Biochemist: The target is RuvC, the bacterial crossover junction endodeoxyribonuclease: MRVVGMDLGSYQSGYGIVEKNGHNVFCVTFGEINLPRYKPLQKRLYIFYEKMEEIIKSYNPDEVAIEDLYLSLNVKTAFTLGQIRGVATLLAEKFGLPVFAYSPLEVKKAVVGYGLAQKEQVKAMIKRLLNLKELPTQNAADALAVALCHLNYLRI

The starting binder is a nanobody: QVQLQESGGGLVQAGGSLRLSCAASGSIISTNPNGWYRQAPGKEREFVAAIFIRGLTNYADSVKGRFTISRDNAKNTVYLQMNSLKPEDTAVYYCAVFIMGPGGQDYWGQGTQVTVSS

Where do they meet?

Structural biologist: On a largely helical RuvC surface, where hydrophobic Val112, Met125, Leu129 and Leu148 are bordered by Arg128, the Tyr114 loop and a strand carrying Val25. Numbering runs sequentially along each chain, not by an antibody scheme. However plausible they sound, these structures and binding effects are computed, not measured.

Biochemist: How should the nanobody variant p.Asp106Ala rank against the start?

Structural biologist: Far below it in predicted binding. Asp106 in CDR3 forms a salt bridge with target Arg128, which uncharged alanine hardly reaches. New contacts with target Val112, Ala117 and Gln121 do not compensate, so the charge pair appears important. The start remains the parent sequence, on which the next variant is built.

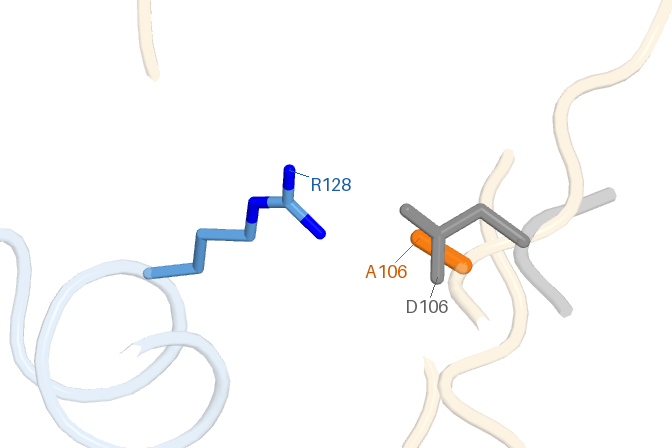
The p.Asp106Ala swap beside target Arg128, with the old side chain gray, the new one orange and target residues blue. Each close-up shows one of several predicted models, with close polar atoms joined by dashes; the text counts only contacts that most of the models share.

Biochemist: Your verdict on p.Leu56Ile: tighter, looser or the same?

Structural biologist: Looser, by prediction. Leu56 in CDR2 lies against target Lys20, His23, Val25, Leu151 and Asn152, whereas isoleucine retains only Val25 and Asn152. Branching nearer the backbone probably fits this patch less well. Leucine stays.

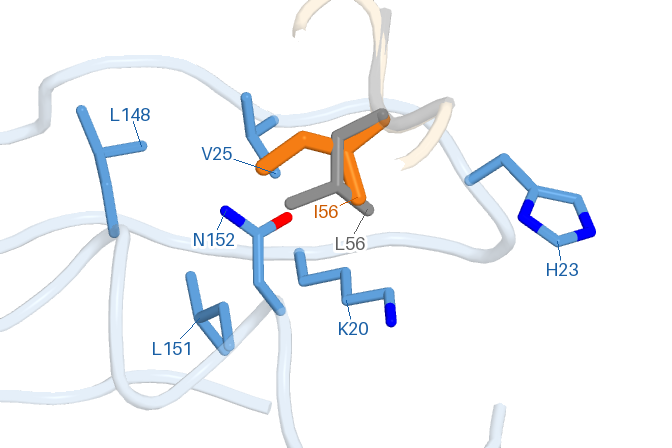
The p.Leu56Ile swap with target Lys20, His23, Val25, Leu151 and Asn152.

Biochemist: Does p.Met100Leu with p.Gly101Ile tighten or loosen the complex?

Structural biologist: The pair loosens the modelled complex and is dropped. In CDR3, Leu100 keeps methionine's contacts with target Val112, Gln121 and Met125 and adds a backbone hydrogen bond to Gln121, which Ile101 only grazes. However, binder positions 100 to 102 all lose touch with target Tyr114. Either swap could be responsible.

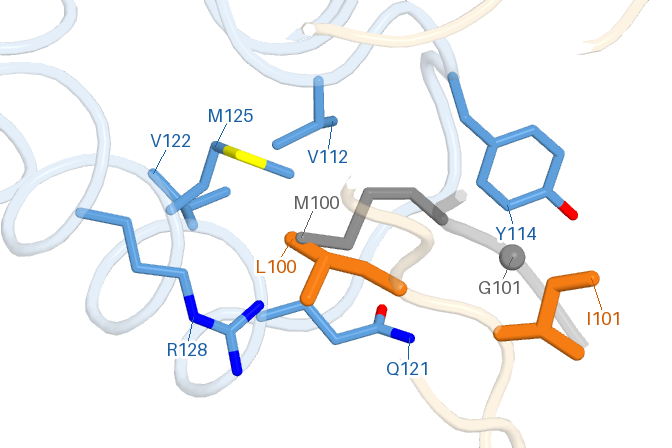
The p.Met100Leu and p.Gly101Ile swaps with target Val112, Tyr114, Gln121 and Met125.

Biochemist: Where does p.Phe52Trp with p.Phe98Val rank?

Structural biologist: Far below the parent sequence in the predictions, with no reliable placement on RuvC. Binder Phe52 normally meets target Val25, Leu129 and Leu148, and binder Phe98 covers target Met125 and Arg128. Tryptophan may crowd one patch or valine underfill the other. Both phenylalanines stay.

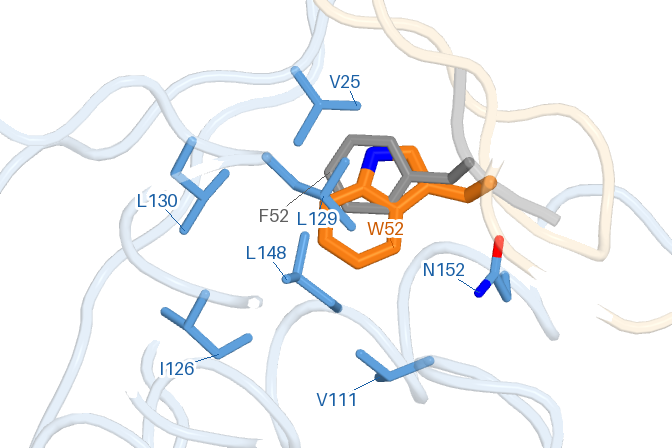
The p.Phe52Trp swap with target Val25, Leu129, Leu130 and Leu148.

Biochemist: And the verdict on p.Phe52Ser with p.Phe98Tyr?

Structural biologist: Much looser predicted binding, again without a trustworthy pose, so neither is kept. Serine takes an aromatic ring away from a hydrophobic patch, while tyrosine adds a hydroxyl that needs room and a partner. Their effects cannot be separated here.

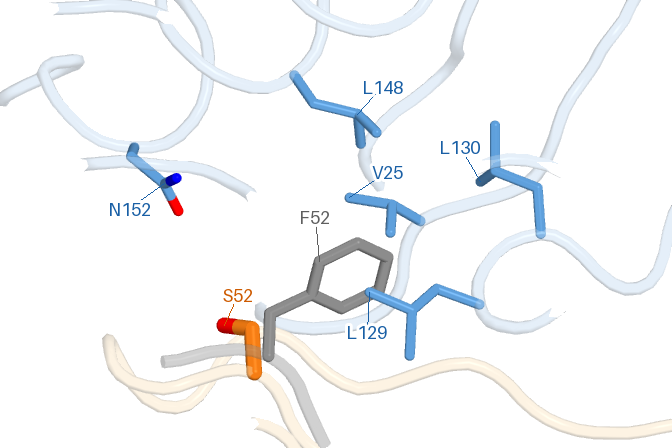
The p.Phe52Ser swap, laid onto the earlier design's pose, with target Val25, Leu129 and Leu148.

Biochemist: What do p.Ala50Phe and p.Arg54Gln together do to the modelled complex?

Structural biologist: They loosen it. In CDR2, position 50 still touches target Leu129 and position 54 target Asn152, but binder Asn58 loses its hydrogen bond to the backbone of target Leu130. The larger ring might displace Asn58, though that swap is not isolated. The parent sequence stands.

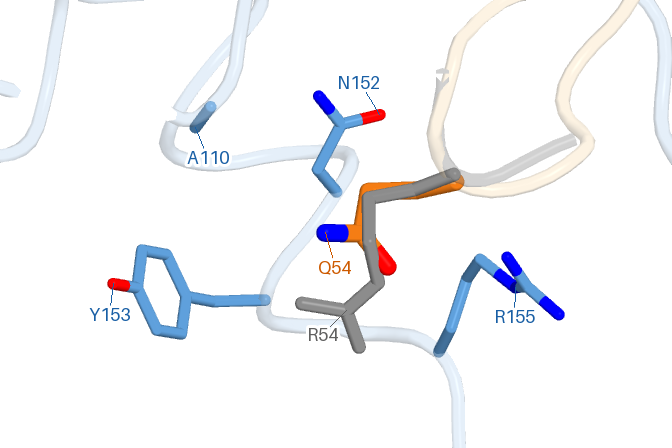
The p.Arg54Gln swap with target Ala110, Asn152, Tyr153 and Arg155.

Biochemist: How does p.Ala50Arg rank?

Structural biologist: Far below the parent sequence for predicted binding, and no dependable complex emerges. Alanine sits against target Leu129, a nonpolar spot that probably has little room for a long, charged side chain. Ala50 stays.

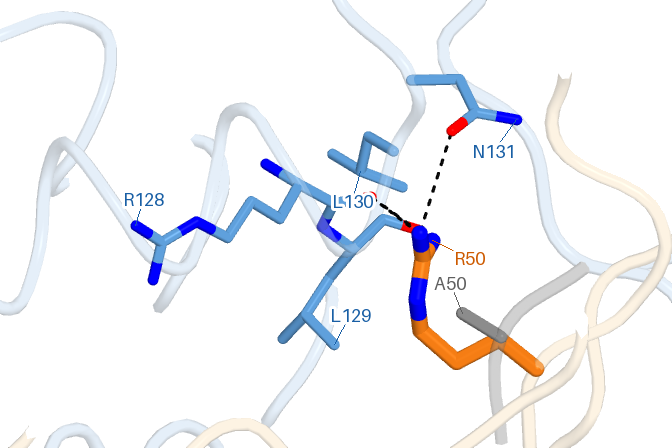
The p.Ala50Arg swap with target Arg128, Leu129, Leu130 and Asn131.

Biochemist: Tighter, looser or the same for p.Ile53Val with p.Gly101Ser?

Structural biologist: Tighter, as modelled. Val53 keeps isoleucine's contact with target Val112 and adds Gly113. Ser101 rests against target Tyr114, which glycine only brushes. Binder Pro33 also gains target Val112, and binder Phe52 and Asn58 settle against target Leu130. That suggests closer seating overall, though neither swap can take sole credit. Both enter the parent sequence.

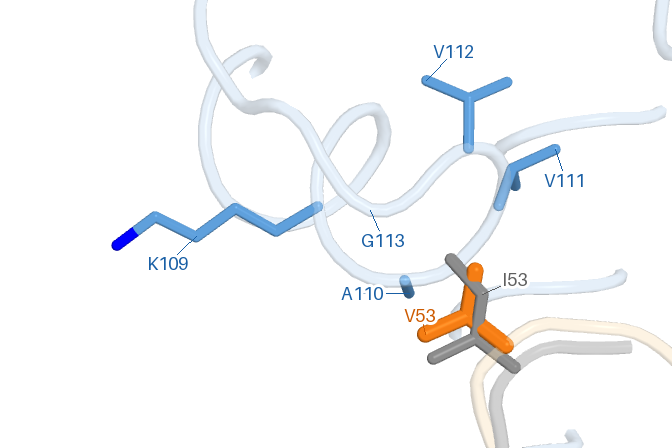
The p.Ile53Val swap with target Val111, Val112 and Gly113.

Biochemist: Does p.Gly55Glu tighten or loosen the complex?

Structural biologist: Neither; predicted binding is about unchanged. Glutamate leans on target His23, which glycine scarcely reaches, but binder Leu56 loses that same contact. It looks like an even trade, and Gly55 stays.

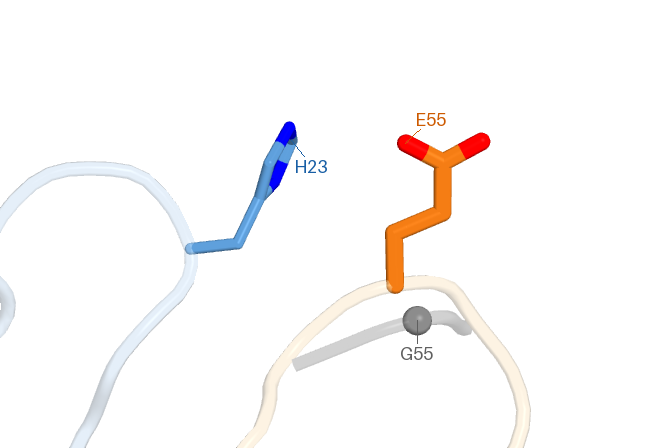
The p.Gly55Glu swap with target His23.

Biochemist: Where does p.Met100Leu rank on its own?

Structural biologist: Far below the parent sequence in the predictions. Leucine keeps target Val112 and Met125 but exchanges methionine's packing against Gln121 for a backbone hydrogen bond. Its forked tip may fit poorly where flexible methionine adapts, although the contacts hardly explain so large a drop. The swap is discarded.

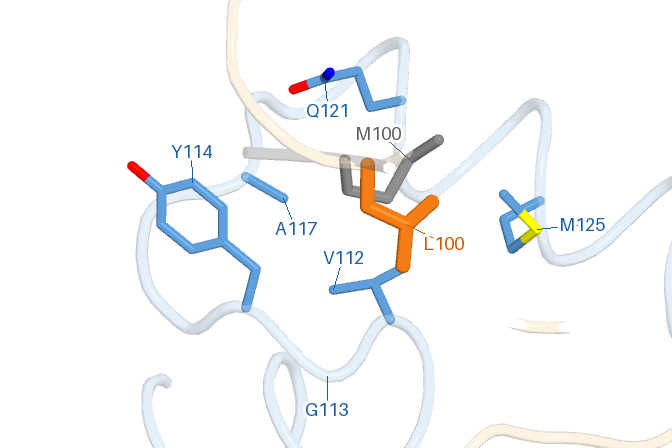
The p.Met100Leu swap with target Val112, Gln121 and Met125.

Biochemist: Your verdict on p.Arg54Gly with p.Tyr59Lys?

Structural biologist: Predicted tighter, and both join the parent sequence. Yet Arg54 rests on target Asn152 and Tyr59 on target Asn24, while their replacements only skim those residues, so the contacts do not explain the gain. Glycine might relax CDR2, or removing arginine might ease repulsion near target Arg155, but lysine could also contribute.

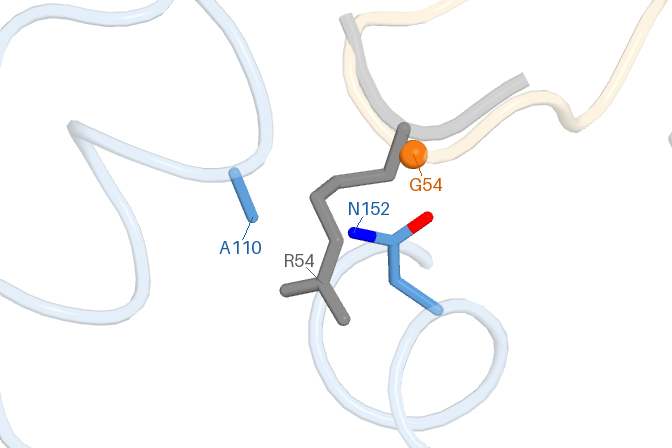
The p.Arg54Gly swap with target Ala110 and Asn152.

Biochemist: What does p.Leu56Phe do to the modelled complex?

Structural biologist: It loosens it. The ring keeps most of leucine's partners but trades target Asn152 for Arg155. Meanwhile, binder Phe52 loses target Val25 and binder Phe98 loses target Leu129. Taken with the isoleucine variant, this suggests that leucine's shape matters beyond its hydrophobicity. Leu56 stays.

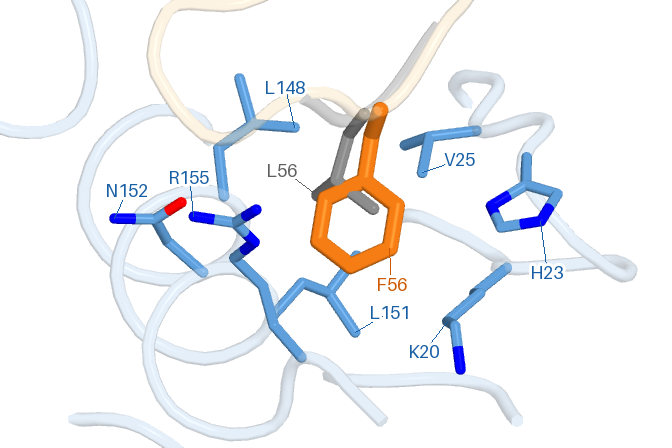
The p.Leu56Phe swap with target His23, Val25, Leu151, Asn152 and Arg155.

Biochemist: How should p.Met100Val rank?

Structural biologist: Above the parent sequence in predicted binding, so it is carried forward. Valine holds target Val112 and Gln121 while giving up Met125, and binder Phe98 loses target Leu129. Added contact is evidently not the explanation. Perhaps compact valine fits more easily than leucine and sacrifices less freedom on binding than methionine.

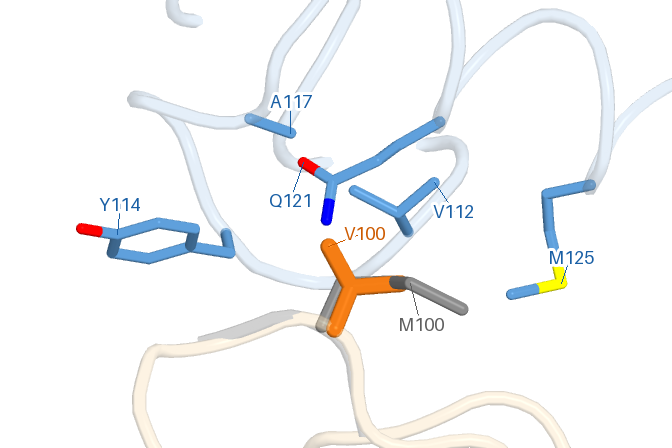
The p.Met100Val swap with target Val112, Gln121 and Met125.

Biochemist: Tighter, looser or the same for p.Gly54Asp with p.Asn58Leu?

Structural biologist: Far looser by prediction, with no credible docked arrangement. Binder Asn58 hydrogen-bonds to the backbone of target Leu129 and Leu130, which a leucine side chain cannot do. Aspartate also adds charge and restricts the loop where glycine just grazes target Asn152. Either could hurt, and neither is kept.

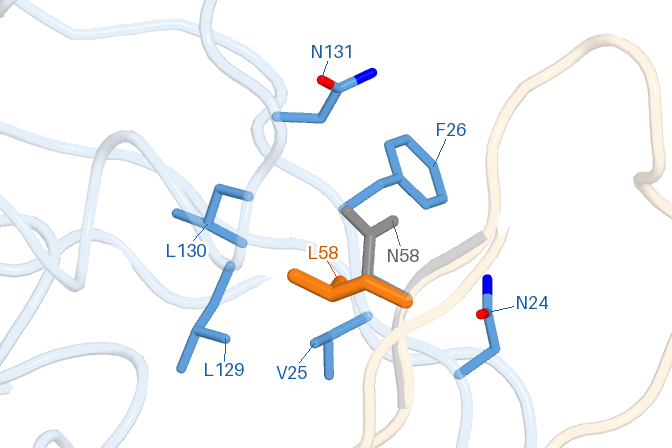
The p.Asn58Leu swap, laid onto the earlier design's pose, with target Val25, Leu129 and Leu130.

Biochemist: Does p.Lys59Tyr with p.Pro102Gly tighten or loosen things?

Structural biologist: Neither; modelled binding is about the same. Tyrosine regains its hold on target Asn24, while glycine gives up proline's contact with target Tyr114. Binder Phe98 and Val100 pick up target Leu129 and Ala117, respectively. Gains and losses may cancel, and the parent sequence stands.

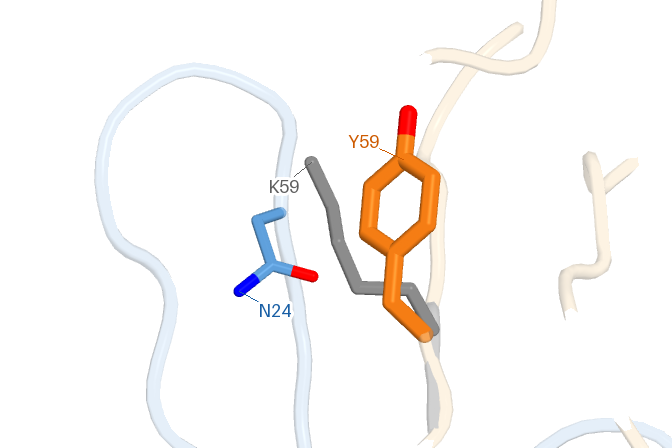
The p.Lys59Tyr swap with target Asn24.

Biochemist: Where does p.Pro33Leu with p.Asn58Tyr rank?

Structural biologist: Far below the parent sequence in the predictions, without a convincing pose. Pro33 in CDR1 nestles against target Val112, Met125 and Leu129, and leucine could reshape that loop. Tyrosine is probably too large to reproduce Asn58's bonds to the target backbone. The blame cannot be divided, and both are dropped.

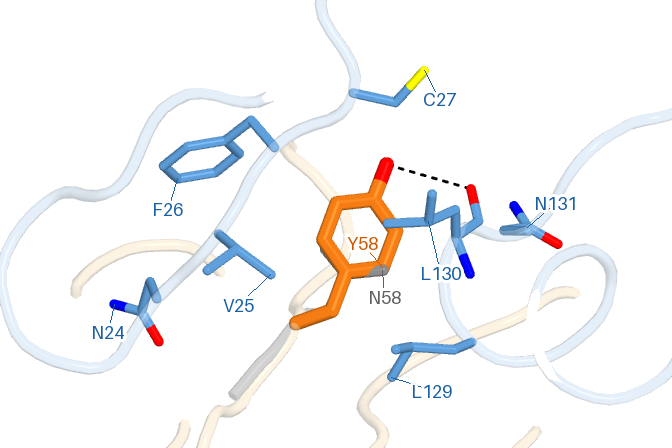
The p.Asn58Tyr swap with target Phe26, Leu129, Leu130 and Asn131.

Biochemist: Which design comes out best overall?

Structural biologist: The one carrying p.Ile53Val, p.Arg54Gly, p.Tyr59Lys, p.Met100Val and p.Gly101Ser. Its interface is confidently modelled, and its predicted binding is far better than the start's: QVQLQESGGGLVQAGGSLRLSCAASGSIISTNPNGWYRQAPGKEREFVAAIFVGGLTNKADSVKGRFTISRDNAKNTVYLQMNSLKPEDTAVYYCAVFIVSPGGQDYWGQGTQVTVSS

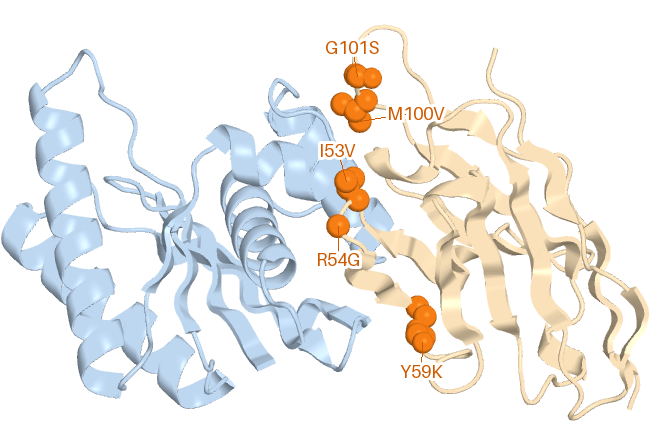
The whole final complex, with the target pale blue, the binder pale orange and side chains that differ from the start as orange spheres.

Biochemist: So what does RuvC want from a binder?

Structural biologist: The predictions favor a hydrophobic center, with binder Pro33, a small Ala50, and aromatic Phe52 and Phe98 covering the patch around target Met125 and Leu129, and binder Leu56 fitted against target Val25 and Leu151. Polar anchors surround it. Binder Thr57 pairs with the backbone of target His23 and Val25, Asn58 bonds to that of target Leu129 and Leu130, and acidic Asp106 meets target Arg128.

Near target Val112 and Tyr114, they favor compact binder residues: valine at 100, and Val53 together with Ser101. Gly54 and Lys59 are likewise supported only as a pair. They disfavor leucine at 100, isoleucine or phenylalanine at 56, arginine at 50 and alanine in place of the acid at 106. Replacing Pro33, Phe52, Asn58 or Phe98 also looks risky, though that evidence comes entirely from paired swaps.